The starting design was a 92-residue minibinder that rested two helices and a loop against its target, a peptidase A2 domain-containing protein from Candidatus Altarchaeota. All structures and outcomes here were computed, and none was measured.

Target sequence: MALTVRYKKGPKRVYRPYIEVVLCNEDKSKKVACLLDSGADTSFIPRAFAEYLNLNLSAEPEESKGVMGTFETVLSHMTIIVPKARPRIILPVVPVRVPVEDKFDPMFLIGRNGFFDKFEITFREHKREVKLKIVPKRAY

Starting binder: MSEEEEEEDMSKAKFLAFFREKLQEEADEKSKSKKERRQSIRRLGSIFMFAFMHDSETTREQRKQALNAMKEAFPNDPELVEEIEENLKELD

Predicted starting complex, target first:
Amino acid sequence: MALTVRYKKGPKRVYRPYIEVVLCNEDKSKKVACLLDSGADTSFIPRAFAEYLNLNLSAEPEESKGVMGTFETVLSHMTIIVPKARPRIILPVVPVRVPVEDKFDPMFLIGRNGFFDKFEITFREHKREVKLKIVPKRAY
Amino acid sequence: MSEEEEEEDMSKAKFLAFFREKLQEEADEKSKSKKERRQSIRRLGSIFMFAFMHDSETTREQRKQALNAMKEAFPNDPELVEEIEENLKELD
């Protein structure tokens, strides 16, 4: 079963492949649109949001490099639910990088690790849509 | 209301309560200047409002509650208050 999602207009008025997912840990959860980012190895969420989820942020800070430059992040893990997928997909231990401090416009990125290998992802740029198809041997 | 819808509503309520708590902590932070607290509140606001606005099931009332929480935390900043009031008018 495939999930097709239309692009959403992001902060800079550019349509991008956001999907609505539920980010959760323990008894805390919140649905939010995250950018599907094949150029990112690891997912990324703002520090304030990670604190809401009560993520474990005790790891040593590491330098992270991306398009926006160099900054320090902490590696943690969270659950991602794709509630509109049929069957519903729950990814229970997805690595996520959390910045030591929030410096930039909010970024909610889904990177490759722990997510992309569960789907065949088709970007249809001319239609501003993205399709997620569950890979049978790794479907949850 | 289904169990899934009740859990989603409770999740949104917890998220908003956390936002109010963080705003209060920033308002009470005496070691920061007024300018520093203003910047922290704007940064918090942008993160939380992004999460509210990019959730297709966020209600108009929930958006208003978040905007009012920001205004209540920094009532003596006329630039911020004016900006928030314009956003509140767009929700009406």
């Amino acid at each position: 079963m495939a999930l097709t999602v239309r692009y959403k207009k992001g902060p800079k008025r550019v349509y991008r492949p956001y999907i609505e997912v539920v980010l959760c840990n323990e008894d805390k959860s919140k649905k939010v649109a995250c950018l599907l980012d094949s150029g990112a190895d690891t997912s990324f969420i703002p520090r304030a949001f990670a604190e809401y989820l009560n993520l474990n942020l005790s790891a040593e800070p590491e330098e992270s490099k991306g398009v926006m430059g160099t900054f320090e992040t902490v590696l943690s893990h969270m659950t991602i639910i794709v509630p509109k997928a049929r069957p519903r997909i729950i990814l229970p231990v997805v690595p996520v990088r959390v910045p030591v401090e929030d410096k930039f416009d909010p970024m909610f990125l889904i990177g490759r690790n722990g997510f992309f290998d569960k789907f065949e992802i088709t970007f249809r740029e001319h239609k501003r849509e993205v399709k997620l198809k569950i890979v049978p041997k790794r479907a949850y | 209301m289904s169990e899934e819808e009740e859990e989603e509503d409770m999740s949104k309520a917890k998220f908003l309560a956390f936002f109010r708590e963080k705003l209060q902590e920033e308002a009470d932070e005496k070691s920061k200047s007024k300018k520093e607290r203003r910047q922290s509140i704007r940064r918090l606001g942008s993160i939380f409002m992004f999460a509210f606005m990019h959730d297709s099931e966020t209600t108009r009332e929930q958006r208003k509650q978040a905007l009012n929480a920001m205004k209540e935390a920094f009532p003596n900043d006329p630039e911020l208050v004016e900006e928030i009031e314009e956003n509140l008018k767009e929700l009406d």

On the binder's first helix, Phe15 and Phe18 leaned against target Tyr52, flanked by a hydrogen bond from Ser11 to target Ser29 and a salt bridge from Lys22 to target Glu51. The second helix set Ile47 against target Pro46 and Ala48, and Phe50 against target Pro11, Val32, Pro106 and Phe108. The following loop ran alongside target residues 30 to 33. Each step mutated the parent sequence, meaning the best binder so far.

The thing to know about the first step, Phe15Leu with Asp55Ser, is that it greatly weakened the predicted interaction. The smaller leucine no longer reached target Phe49. In the loop, serine traded a salt bridge to target Lys30 for hydrogen bonds, and binder His54 lost its backbone bond to target Ala33. Either mutation could have been responsible.

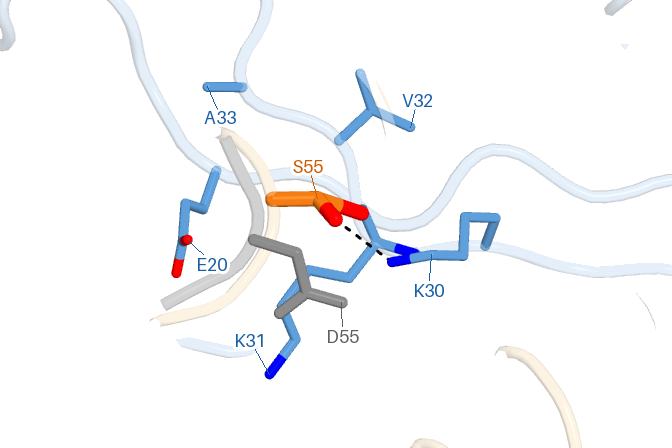
Asp55Ser near target Glu20, Lys30 and Lys31, with the old side chain gray, the new one orange and target residues blue. Dashes in these pictures mark polar contacts in a single prediction; some don't hold up in repeat predictions, and the text doesn't count them.

What was modeled next was Glu8Val with Phe18Arg, and it appeared to impair binding severely. Glu8 had only grazed target Lys31, whereas Phe18 had lain against target Glu51 and Tyr52. Replacing that ring with a flexible charge may have been costly, but the variant could not be placed reliably.

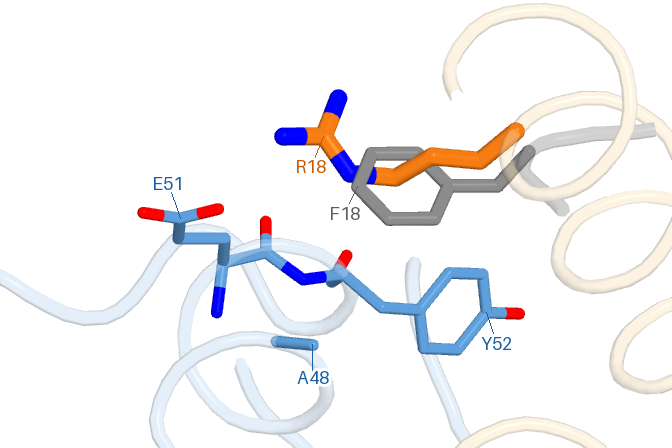
Phe18Arg, laid onto the parent's pose, beside target Ala48, Glu51 and Tyr52.

Bottom line on Lys14Glu: predicted binding was essentially unaffected. Both side chains only brushed target Asp27 and Tyr52, which probably explained why reversing this first-helix charge mattered so little. The parent sequence stayed.

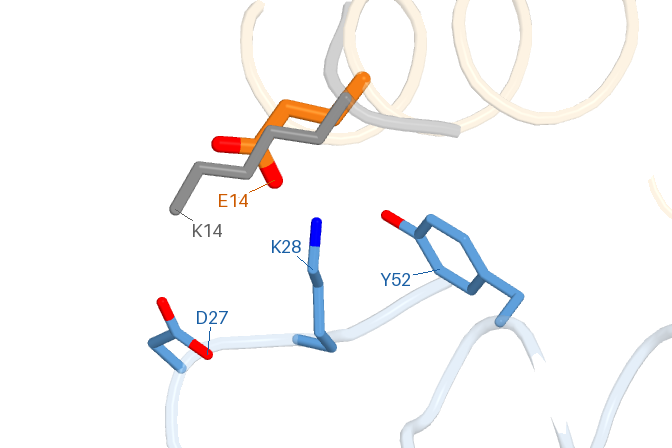
Lys14Glu near target Asp27, Lys28 and Tyr52.

With Phe18Val and Asp55Lys, predicted binding worsened sharply. No dependable pose emerged, but valine offered much less surface to target Tyr52, and lysine put a positive charge where aspartate had paired with target Lys30.

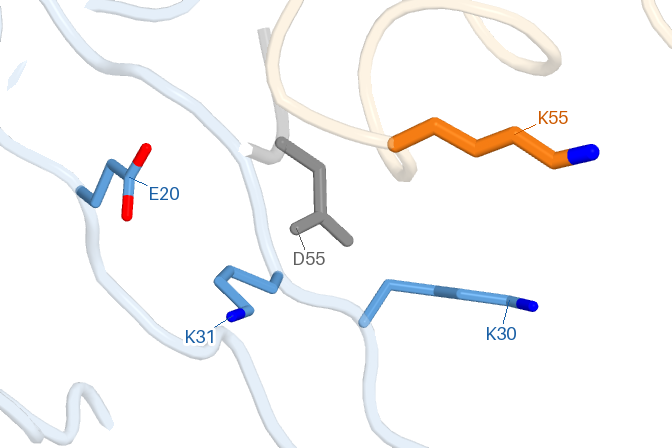
Asp55Lys with target Glu20, Lys30 and Lys31.

The thing to know about Ile47Tyr with Phe50Val is that the pair badly weakened the modeled interaction. The binder's position became uncertain. Tyrosine may have crowded target Pro46, while valine may have been too short to span target Pro11, Pro106 and Phe108.

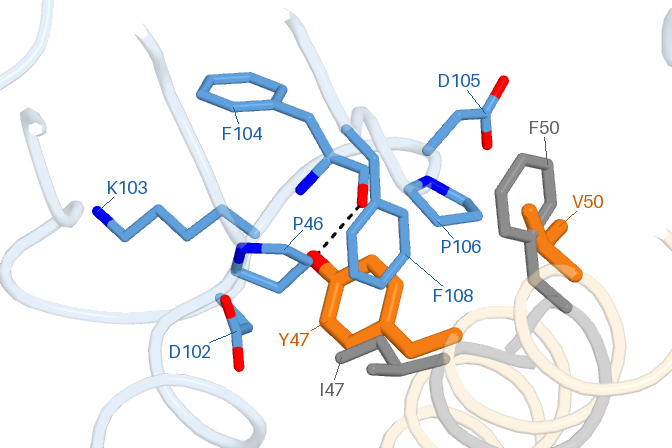
Ile47Tyr and Phe50Val with target Pro46, Asp102, Pro106 and Phe108.

The next step modeled His54Gly, which appeared to enhance binding. Glycine gave up the histidine's side-chain contact with target Ala33 but kept the backbone hydrogen bond. Elsewhere, binder Ser46 met target Pro106 and binder Phe50 left target Val32. Glycine's conformational freedom may have eased the loop's fit, and this became the parent sequence.

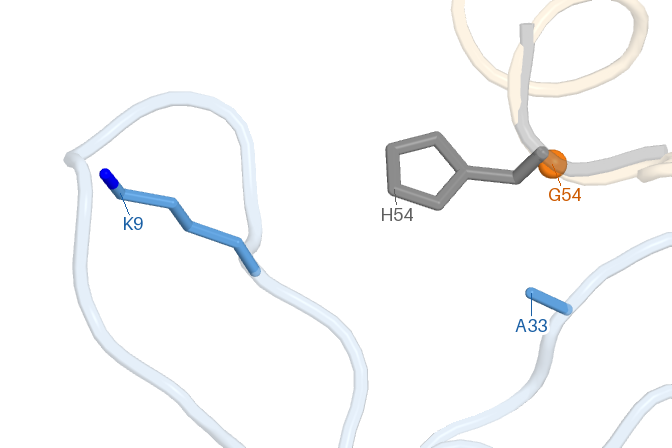
His54Gly beside target Lys9 and Ala33.

Bottom line on Ser11Gln with Asp55Val: much poorer predicted binding. The longer glutamine reached the backbone of target Asp27 as well as Ser29. Valine, however, could not form the salt bridge to target Lys30, and sat against target Glu20 and Lys31. Binder Gly54 also lost its bond to target Ala33, and binder Phe50 left target Pro106, suggesting a disturbance beyond the loop.

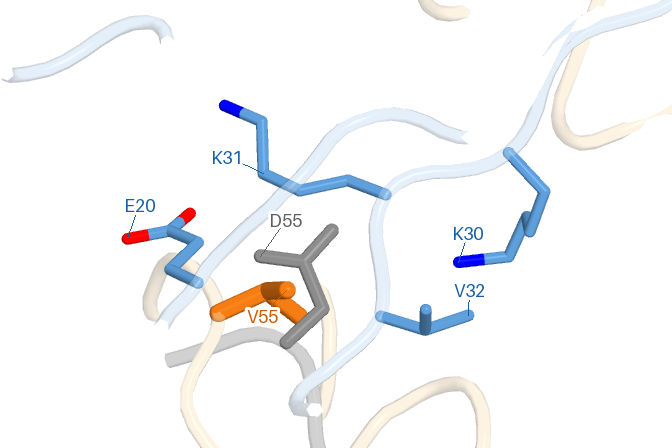
Asp55Val among target Glu20, Lys30, Lys31 and Val32.

With Ala17Glu and Ile47Val, predicted binding held. Binder position 17 made no lasting contact either way. Valine kept target Pro46 while losing Ala48 and Asp102, so a smaller branched side chain seemed tolerable. Neither mutation was retained.

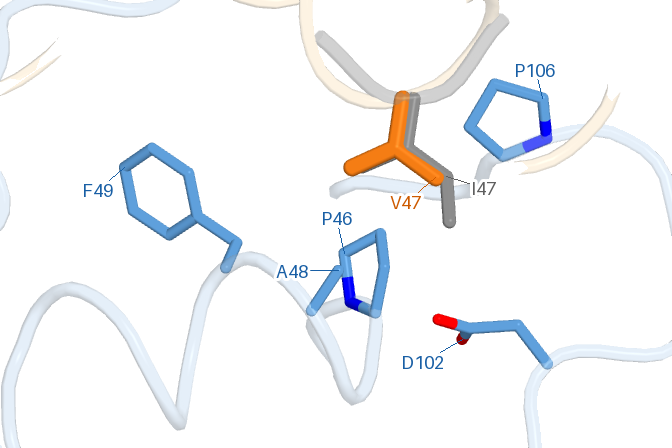
Ile47Val facing target Pro46, Ala48 and Asp102.

The thing to know about Ser11Gln, Lys14Glu and Phe50Met together is that they weakened the predicted interaction. Gln11 bonded to target Ser29 but not to the backbone there, and Glu14 remained peripheral. Methionine kept target Pro11, Pro106 and Phe108 but lost Tyr18, which the ring had touched in this parent. The cost could not be assigned to one mutation.

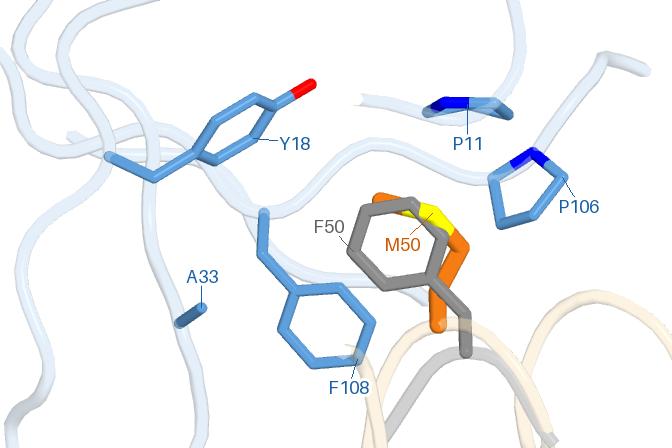
Phe50Met with target Pro11, Tyr18, Pro106 and Phe108.

Modeled next were Lys14Tyr, Ser46Ile and Gly54Ile, which appeared to impair binding greatly. All three added bulk, near target Asp27, Pro106 and Ala33 respectively. A branched isoleucine may have constrained the loop where glycine had helped, though without a trustworthy pose that remained a guess.

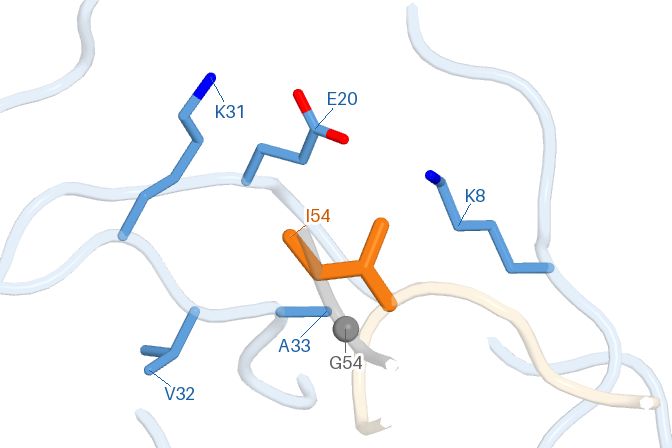
Gly54Ile near target Lys31, Val32 and Ala33.

Bottom line on Ser11Asn with Phe48Val: poorer predicted binding. Asparagine still bonded to target Ser29 but lost serine's bond to its backbone. On the second helix, valine gave up a glancing contact with target Ala48, and neighboring binder Ile47 slipped off target Ala48 and Asp102.

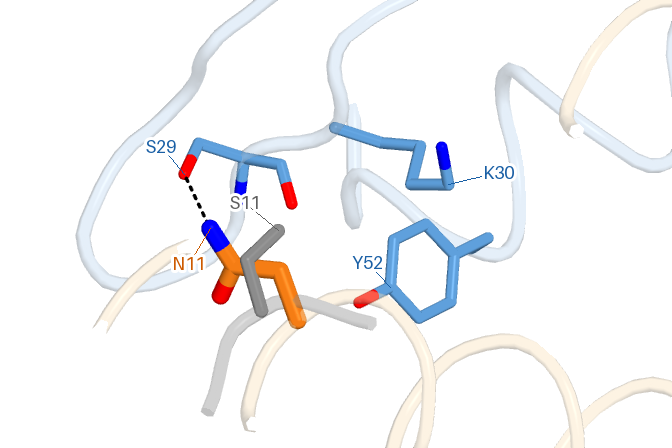
Ser11Asn beside target Ser29, Lys30 and Tyr52.

With Ser11Gln and Arg43Gln, predicted binding improved. Gln11 bonded to the backbones of target Asp27 and Ser29, and binder Lys14 now formed a salt bridge with that aspartate. On the second helix, Gln43 stayed against target Asp102 but moved its hydrogen bond from that residue's backbone to the backbone of target Phe104. Since Gln11 had also appeared in two poorer variants, its value was probably dependent on context. Both mutations entered the parent sequence.

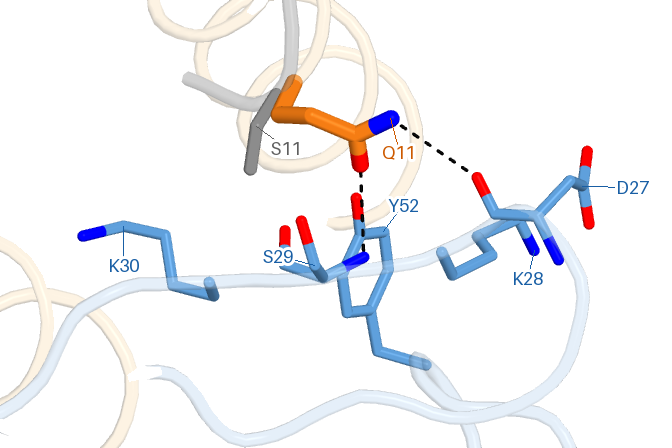
Ser11Gln with target Asp27, Lys28, Ser29 and Tyr52.

The thing to know about Gly45Glu, Phe50Met and Phe52Asn is that together they strengthened the modeled interaction. Asn52 hydrogen-bonded to target Lys30, which the phenylalanine had only skimmed. Met50 again covered target Pro11, Pro106 and Phe108, while binder Ile47 gained target Pro106 and binder Ala51 gained target Phe108. Glu45 had no steady partner, though it may have stabilized the helix relative to glycine. The second helix seemed to settle closer, even as the loop lost its bonds to target Ala33 and Lys30. All three were carried forward.

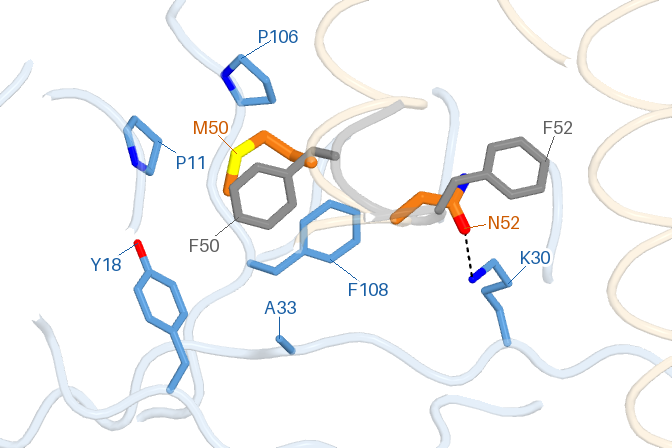
Phe50Met and Phe52Asn with target Pro11, Lys30, Pro106 and Phe108.

What was modeled then was Asp55Val with Asp92Gln, and it appeared to impair binding. Neither aspartate had a steady target contact in this parent, so no salt bridge was at stake. Valine picked up target Lys31 and Val32, but binder Gln11 lost its bonds to the backbones of target Asp27 and Ser29. The new loop contact may have shifted the binder unfavorably.

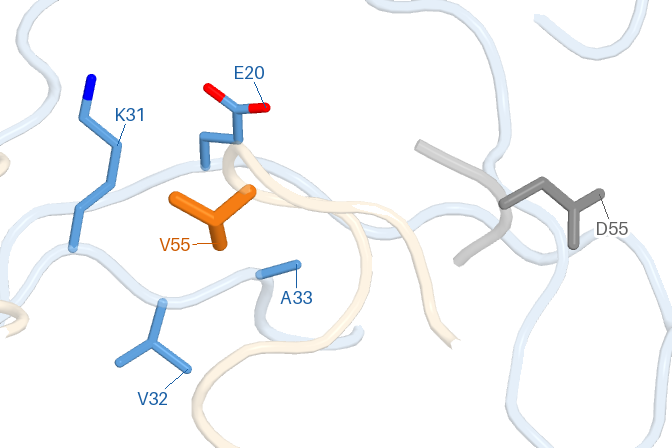
Asp55Val near target Lys31 and Val32, with the old binder laid onto the new pose.

Bottom line on Ile47Val with Asn87Glu: predicted binding was about the same. Valine held target Pro46 and Ala48 while releasing Asp102 and Pro106, and position 87, on the binder's fourth helix, stayed clear of the target. The parent sequence was kept.

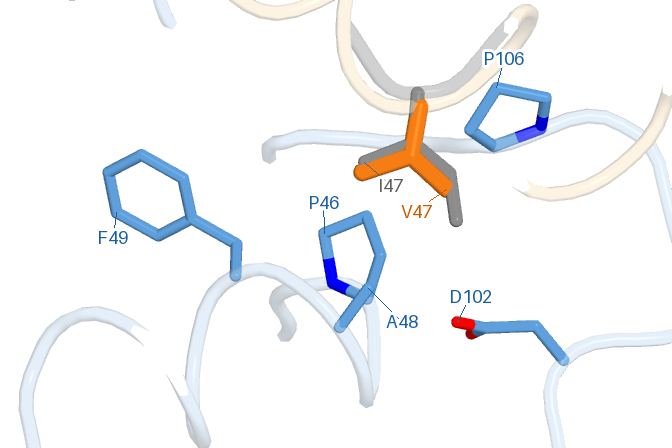
Ile47Val with target Pro46, Ala48, Asp102 and Pro106.

With Lys22Ile, Leu44Ile and Asn52Gln, predicted binding worsened greatly. Gln52 preserved the bond to target Lys30, and position 44 lost only a faint touch on target Ala48. The clearest loss was the salt bridge from binder Lys22 to target Glu51, a likely cause, although it was never tested alone.

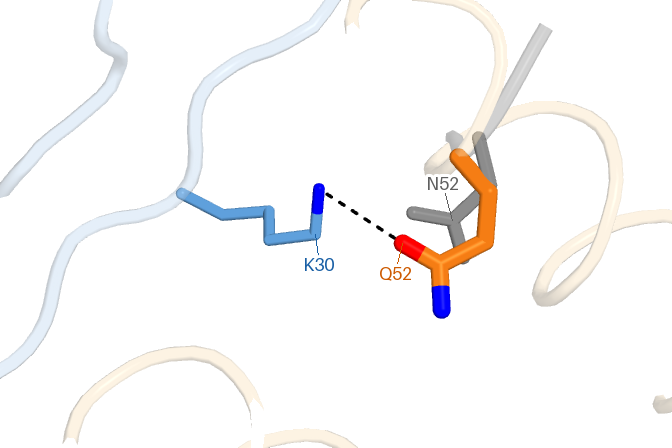
Asn52Gln beside target Lys30.

The best design overall therefore carried Ser11Gln, Arg43Gln, Gly45Glu, Phe50Met, Phe52Asn and His54Gly. Its interface was modeled with confidence, and its predicted binding was far better than the starting design's.

Final binder: MSEEEEEEDMQKAKFLAFFREKLQEEADEKSKSKKERRQSIRQLESIFMMANMGDSETTREQRKQALNAMKEAFPNDPELVEEIEENLKELD

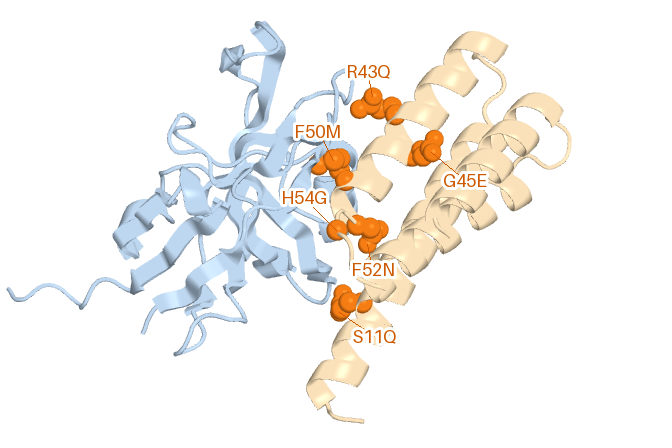
The final complex, with the target pale blue, the binder pale orange and side chains that differ from the start as orange spheres.

The predictions favored a binder with two nonpolar patches bordered by polar contacts. On the first helix, that meant aromatic rings at 15 and 18 against target Tyr52, lysine at 22 for target Glu51, and, in the right company, Gln11 and Lys14 along target residues 27 to 29. On the second, it meant isoleucine or valine at 47 against target Pro46, and a large nonpolar side chain at 50, methionine in the best design, over target Pro11, Pro106 and Phe108. Amides at binder positions 43 and 52 supplied hydrogen bonds to the target's Phe104 backbone and Lys30, and glycine was preferred at 54.

The changes to avoid were replacing binder Phe15, Phe18, Lys22 or Asp55, putting tyrosine at 47 with valine at 50, and adding bulk at 46 and 54. Each came bundled with other mutations, so the predictions argued against those combinations more firmly than against any single residue.